Q: The target is a phage protein from Ruminococcus, with this sequence: MESILIGYLNSKGYTAYGEEPEKPPREYLVVGKVGSRHTNHIDGAVITIRSYSGSMEQAAELNKHIKRIMLYELPELSDIVGVYLNSDYPQADPDTRRYRYQAVYDITYYEDYEE

The starting minibinder is: SDIDEDLDILEEALYAYLAGYISFDDLIYYEQEFLRALQNSEEPISDEEYRRIRRIFERIKVARREHRRAQ

Structure prediction before any mutation:
């Protein structure tokens, strides 16, 4: 799931990583997986997206754009059933002076097999 | 079943959206409510429930694409 999301976000013009990079740009996303669930035919993944920018205001704006993509556009993909926004909140990292928002999504998607 | 009742609500919202009675944002609200309920369910999804989910959500994908094209 993470690799699909990273590729999708990159295709939309955003810089997305699966882990914190050593030399991050000023504005970027980090995609993480908290957990997953398998049911018959349908899987769920709990995904975090951290939106980093040069200020809390800019990080909040980036998070707003990503929420719209996740809720309104990502479910156009055939394998994605839908996306539920669980929560989002500011998350400053004072040690590195990196300003970020974290959003937690529940992504529901189809298993890939014959019926 | 609880999934069928939740799908009835979502399917009714889809028809209301297609008929122009509710907005696309309203449709997405009902979609999110179904997905939240599905996430919280501990019951397995039957083959019939799966086929019904797939059928409804494929129609929502069409509606979603048409809405985005109109933006």
């Amino acid at each position: 799931m993470e690799s699909i999301l990273i590729g999708y976000l990159n295709s939309k013009g955003y810089t997305a990583y699966g882990e914190e990079p050593e030399k991050p740009p000023r504005e970027y996303l980090v995609v993480g997986k908290v957990g997953s669930r398998h049911t018959n035919h349908i899987d769920g993944a709990v995904i975090t997206i951290r939106s980093y920018s040069g200020s809390m205001e800019q990080a909040a704006e980036l998070n707003k754009h990503i929420k719209r993509i996740m809720l309104y556009e990502l479910p156009e993909l055939s394998d994605i059933v839908g996306v539920y926004l669980n929560s989002d909140y500011p998350q400053a990292d004072p040690d590195t002076r990196r300003y970020r928002y974290q959003a937690v999504y529940d992504i529901t998607y189809y298993e890939d097999y014959e019926e | 079943s609880d999934i069928d009742e939740d799908l009835d609500i979502l399917e009714e919202a889809l028809y209301a959206y297609l008929a122009g009675y509710i907005s696309f944002d309203d449709l997405i609200y009902y979609e999110q409510e179904f997905l939240r309920a599905l996430q919280n369910s501990e019951e397995p999804i039957s083959d019939e429930e799966y086929r019904r989910i797939r059928r409804i959500f494929e129609r929502i994908k069409v509606a979603r694409r048409e809405h985005r094209r109109a933006q």

A: The structures and binding changes discussed here are a computational model's predictions, not experimental observations.

Q: What does the binder mutation S41H do?

A: The mutant ranks better and becomes the working design. In a binder loop, serine only grazes the target's R37, whereas the histidine version makes a backbone hydrogen bond to it. Since the bond uses the main chain, histidine may help by influencing how the loop sits.

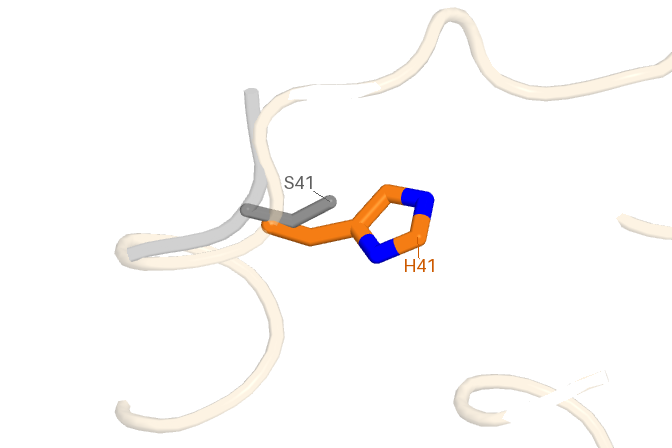
S41H, with the old side chain gray and the new one orange; target residues are blue in close-ups, but none is near enough to draw here. Throughout, dashed lines are the polar contacts of just the one model drawn; the discussion ignores those that don't recur across predictions.

Q: What about N40H, next door in the binder's second helix?

A: The ranking is essentially unchanged, and asparagine stays. It has no lasting contact with the target, and histidine merely brushes the target's R37, apparently too lightly to matter.

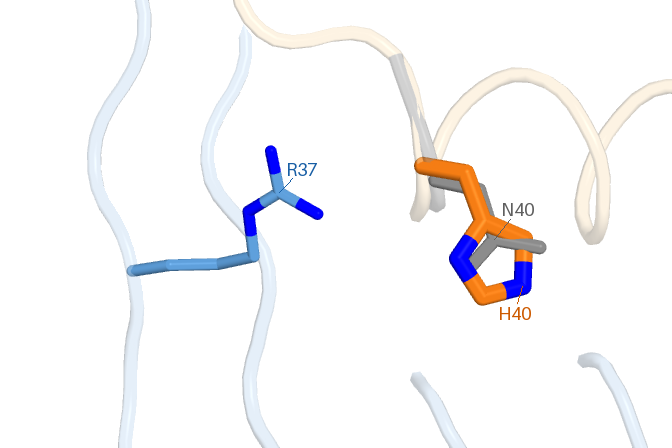
N40H beside the target's R37.

Q: What happens with R36V in the second helix and R64I in the third?

A: This mutant ranks far worse. Valine loses R36's contact with the target's Y84. R64 hydrogen-bonds to the backbone of the target's L71 and Y72 and rests against P75 and E76, but isoleucine has no polar tip for such bonds. The binder shifts, putting I64 against Y84 and taking its F24, D25 and I28 off Y72. The blame cannot be divided between the mutations.

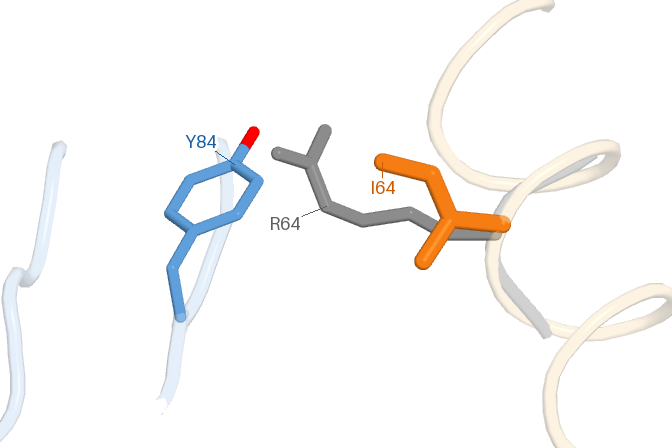
R64I with the target's Y84, the old binder overlaid on the new pose.

Q: And L35F, in the second helix?

A: The predicted effect is negative. Leucine lies against the target's strand residues G82, V83 and T108. Phenylalanine trades V83 for V81 and Y84, and the binder's Q32 gains a hydrogen bond to the V83 backbone. Despite these new contacts, the rigid ring may fit this surface less comfortably.

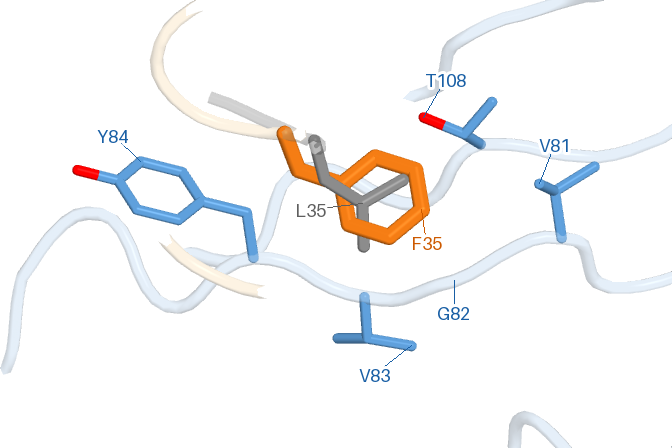
L35F with the target's V81, G82, V83, Y84 and T108.

Q: How does F24L fare, earlier in that helix?

A: It ranks about level, so phenylalanine remains. Both side chains rest against the target's Y72, suggesting that a hydrophobic contact serves here without an aromatic ring. The binder's R68 stops leaning on the target's E76, at no evident cost.

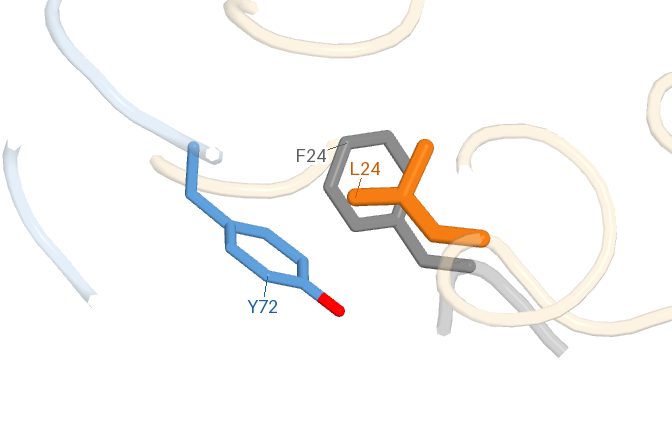
F24L next to the target's Y72.

Q: What does K61Y do in the third helix?

A: It ranks far lower. Lysine touches the target's S78 and hydrogen-bonds to the backbone of P75, L77 and I80, where a helix gives way to a loop. Its small charged tip suits a cluster of backbone oxygens, which tyrosine probably cannot serve in the same way. The mutant has no reliably predicted placement, so its contacts are unknown.

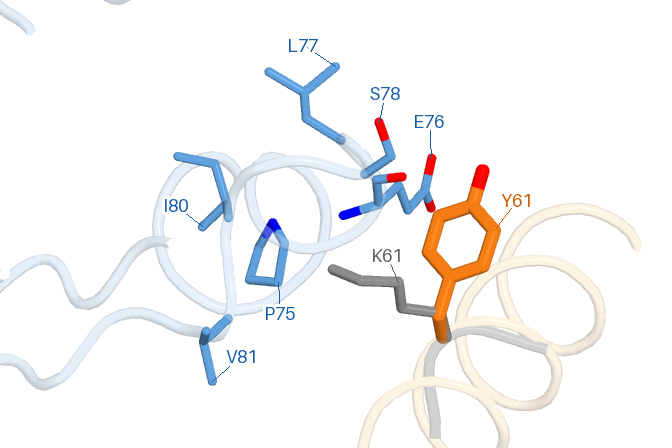
K61Y overlaid on the earlier design's pose, with the target's P75, E76, L77, S78, I80 and V81.

Q: What about R64F on its own?

A: It is predicted to diminish binding. The ring lies against the target's Y72 and P75, but arginine's backbone hydrogen bonds and its contact with E76 are gone, and the binder's I28 leaves Y72. Hydrophobic contact seems a poor substitute for those bonds.

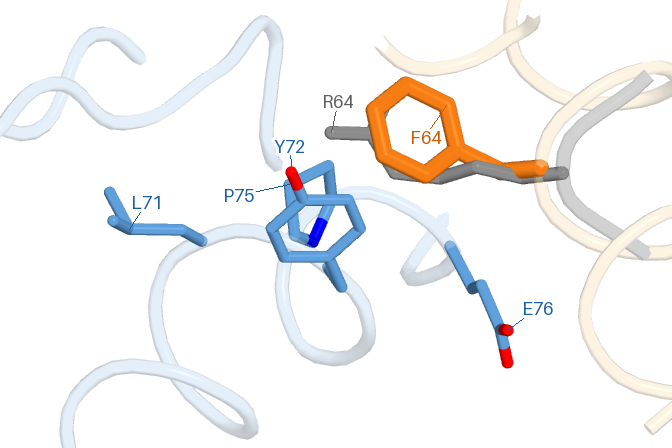
R64F with the target's L71, Y72, P75 and E76.

Q: And Q32L, in the second helix, combined with R64W?

A: The predicted effect is strongly negative. Leucine keeps glutamine's contact with the target's Y84, and tryptophan covers Y72, P75 and E76 without arginine's hydrogen bonds. The binder moves, gaining a salt bridge from its R65 to E76 while its F24, D25 and I28 lose Y72. The change at 64 is a plausible cause, but Q32L may contribute.

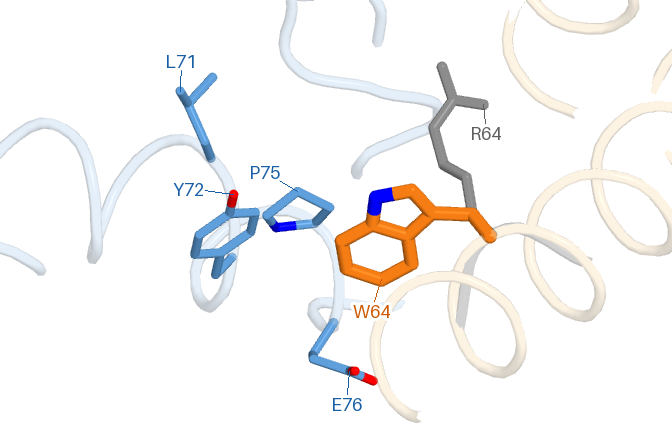
R64W with the target's L71, Y72, P75 and E76, the old binder overlaid on the new pose.

Q: What does I45S do, in the loop between the second and third helices?

A: The mutant ranks lower. Isoleucine's backbone hydrogen-bonds to the target's N40, while serine makes no persistent contact, although the binder's E43 now reaches the target's T39. Serine has the same backbone groups, so isoleucine's side chain presumably helps hold them in position.

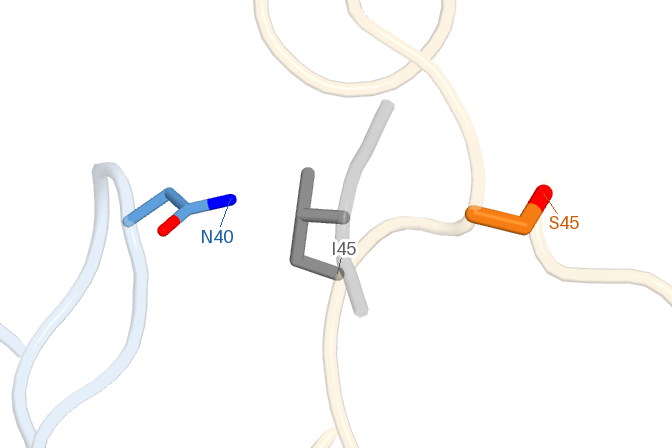
I45S near the target's N40.

Q: How about R36N alone?

A: It ranks far worse. Arginine lies against the target's Y84, and a long, positively charged side chain is a good partner for an aromatic ring. Asparagine is short, neutral and less favorable in a helix, any of which could matter. The model cannot place this mutant with confidence, so the explanation is tentative.

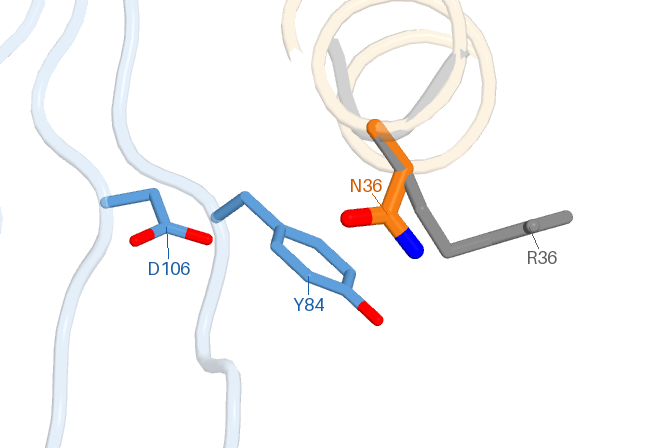
R36N overlaid on the earlier design's pose, with the target's Y84 and D106.

Q: What follows from F57L, in the third helix?

A: The predicted effect is strongly negative. Leucine touches the target's V81 just as phenylalanine does, so the local contact does not explain it. Elsewhere, the binder's F24, D25 and I28 all lose Y72, and new contacts, including a hydrogen bond from its E58 to the target's Y110, apparently fail to compensate.

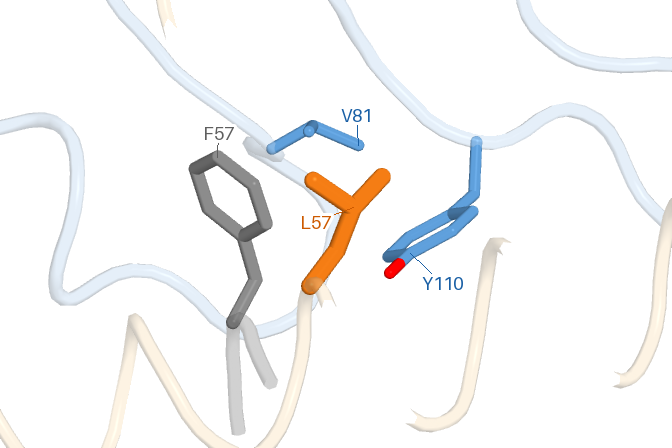
F57L with the target's V81 and Y110.

Q: And F57I at the same position?

A: This one is predicted to boost binding, and it joins S41H in the working design. Isoleucine also sits against the target's V81, but the contacts with Y72 survive. Leucine and isoleucine are the same size, so shape probably separates them, though the contacts do not show why isoleucine beats phenylalanine.

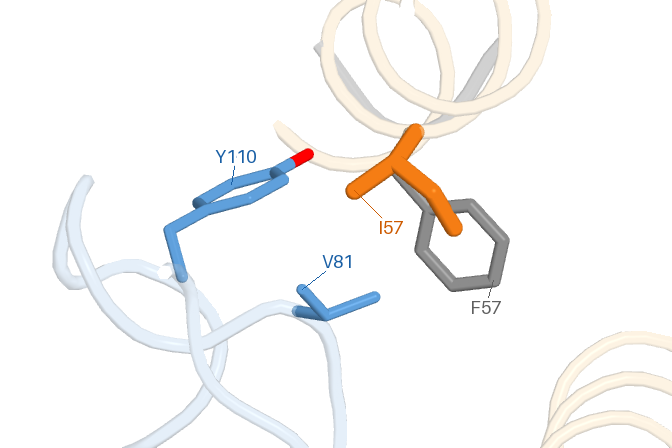
F57I with the target's V81 and Y110.

Q: What does I45K do in the loop?

A: It ranks worse. Isoleucine now touches the target's I42 as well as bonding to the N40 backbone region through its own main chain, and lysine keeps neither contact. The binder's L35 also leaves V83, while its L38 and E43 pick up R37 and T39. Together with the serine result, this suggests the loop needs a hydrophobic anchor.

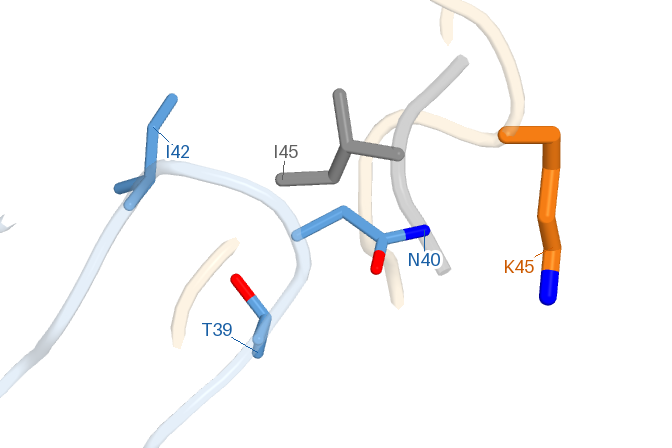
I45K with the target's T39, N40 and I42.

Q: What about K61R?

A: The mutant ranks lower. Arginine preserves lysine's hydrogen bonds to the backbone of the target's P75, L77 and I80, and adds contact with E76, L77 and S78. Its broader tip may fit less well, and the binder's R68 now sits near the target's like-charged K12, but neither is a certain cause.

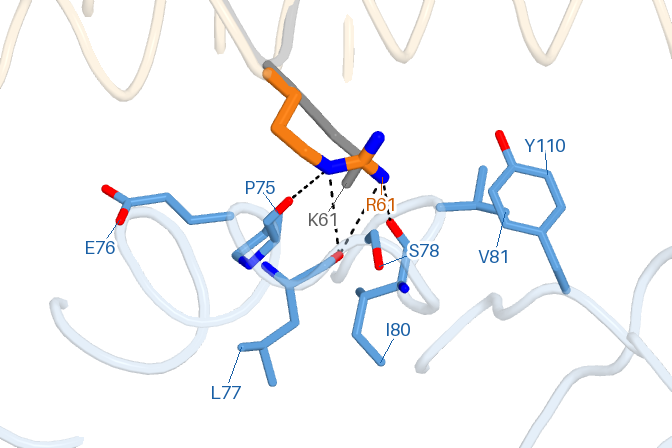
K61R with the target's P75, E76, L77, S78, I80, V81 and Y110.

Q: How does R68Y fare, near the end of the third helix?

A: It is predicted to diminish binding sharply. Arginine forms a salt bridge with the target's E76, while neutral tyrosine rests against Y72 instead. The binder's I28, L35 and I45 also lose Y72, V83 and I42, respectively, so the charge pair may help seat the whole binder.

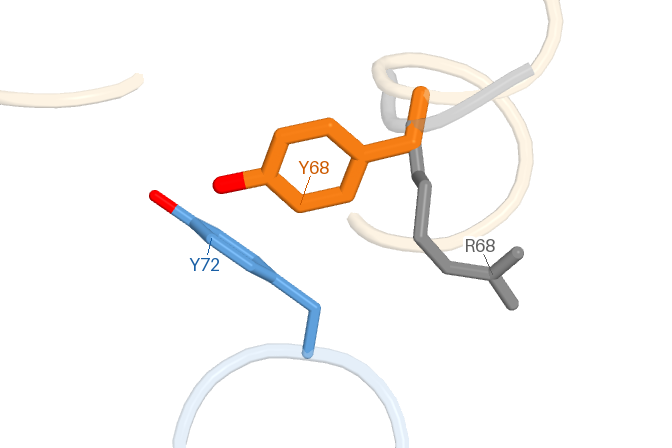
R68Y with the target's Y72, the old binder overlaid on the new pose.

Q: What happens with Q32E and R64N together?

A: The pair ranks far lower. Glutamate retains glutamine's contact with the target's Y84, but asparagine only skims Y72 and is probably too short to make arginine's backbone bonds. The binder's F24, D25 and I28 again lose Y72, while its Q39 gains a hydrogen bond to the target's I107 backbone. The share due to Q32E is unknown.

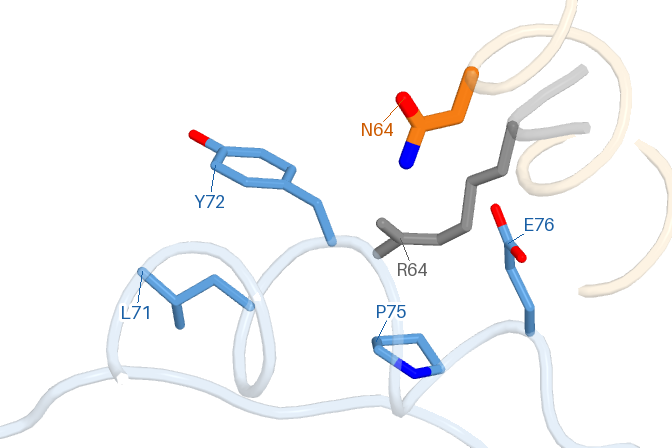
R64N with the target's L71, Y72, P75 and E76.

Q: And D47N, at the start of the third helix?

A: The predicted effect is neutral, and aspartate is kept. Both residues hydrogen-bond to the target's H41, so the negative charge appears dispensable.

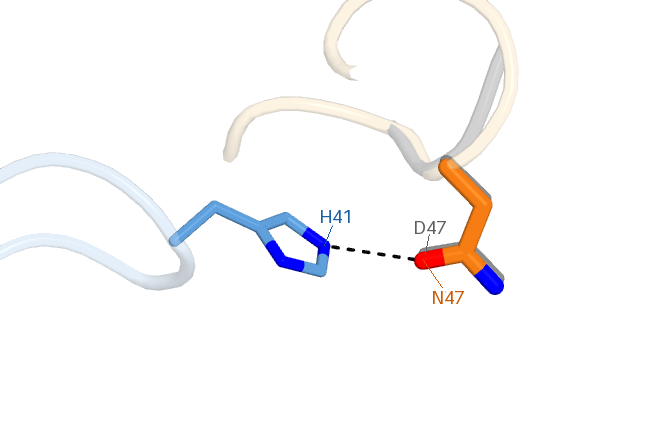
D47N beside the target's H41.

Q: What about R36K with Q39A, both in the second helix?

A: The mutant ranks higher, and both mutations enter the working design. Lysine keeps arginine's length, charge and contact with the target's Y84. Alanine gives up glutamine's hydrogen bonds to the target's R37 and T108 and only grazes R37, Y84 and D106, while the binder's L35 leaves T108. Lost contacts do not explain a gain. Alanine may steady the helix, but neither mutation can be credited alone.

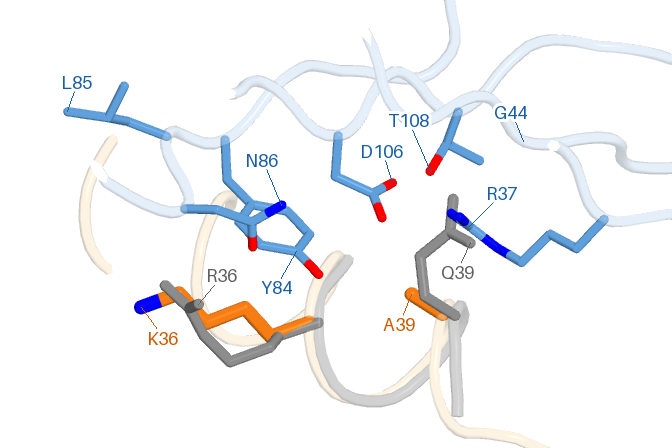
Q39A and R36K with the target's R37, G44, Y84, L85, N86, D106 and T108.

Q: What does Y50W do in the third helix?

A: The predicted effect is negative, so tyrosine stays. Both rings contact the target's H41, I42 and Y110. With tryptophan, the binder's E58 gains a hydrogen bond to Y110, but its I53 loses I42, suggesting that the larger ring disturbs the neighboring fit.

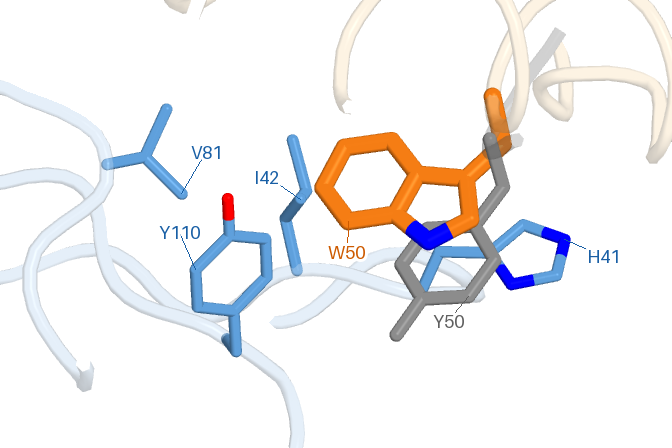
Y50W with the target's H41, I42, V81 and Y110.

Q: Which design ranks highest overall?

A: The one carrying R36K, Q39A, S41H and F57I. It ranks far better than the start, and its interface is predicted with confidence.

Its sequence is: SDIDEDLDILEEALYAYLAGYISFDDLIYYEQEFLKALANHEEPISDEEYRRIRRIIERIKVARREHRRAQ

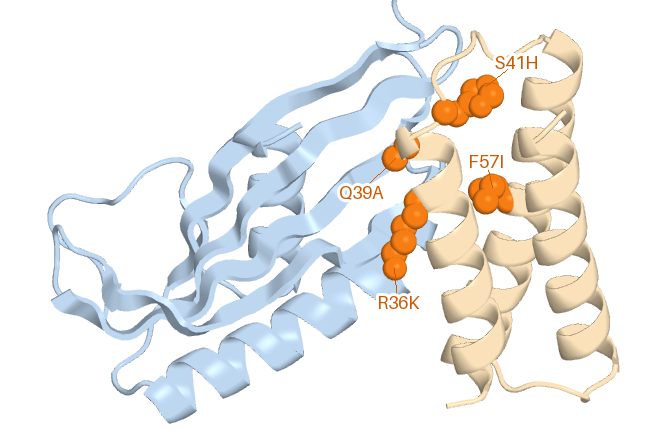
The final complex, with the target pale blue, the binder pale orange and the side chains that differ from the start as orange spheres.

Q: What does this target want from a binder?

A: Around the target's helix and following loop, the predictions favor long, positive side chains: lysine at binder position 61 and arginine at 64 to bond with the backbone, and arginine at 68 to pair with E76. Aromatic replacements rank worse at all of these, as does even arginine at 61. The binder's F24, D25 and I28 should stay against the target's Y72, since losing that patch recurs among the poorest mutants.

Along the target's strands, the predictions favor closely fitted shapes: leucine at binder position 35, isoleucine at 57 against V81, and tyrosine at 50 against H41, I42 and Y110. Avoid phenylalanine at 35, tryptophan at 50 and especially leucine at 57. Position 36 appears to need a long, positive side chain against the target's Y84, with lysine favored in combination with alanine at 39.

In the binder's loop, they favor histidine at 41 and isoleucine at 45, where serine and lysine both lose the bond to the target's N40. Binder positions 24, 40 and 47 tolerate the substitutions tried. Throughout, added contacts alone are a poor guide to a better predicted fit.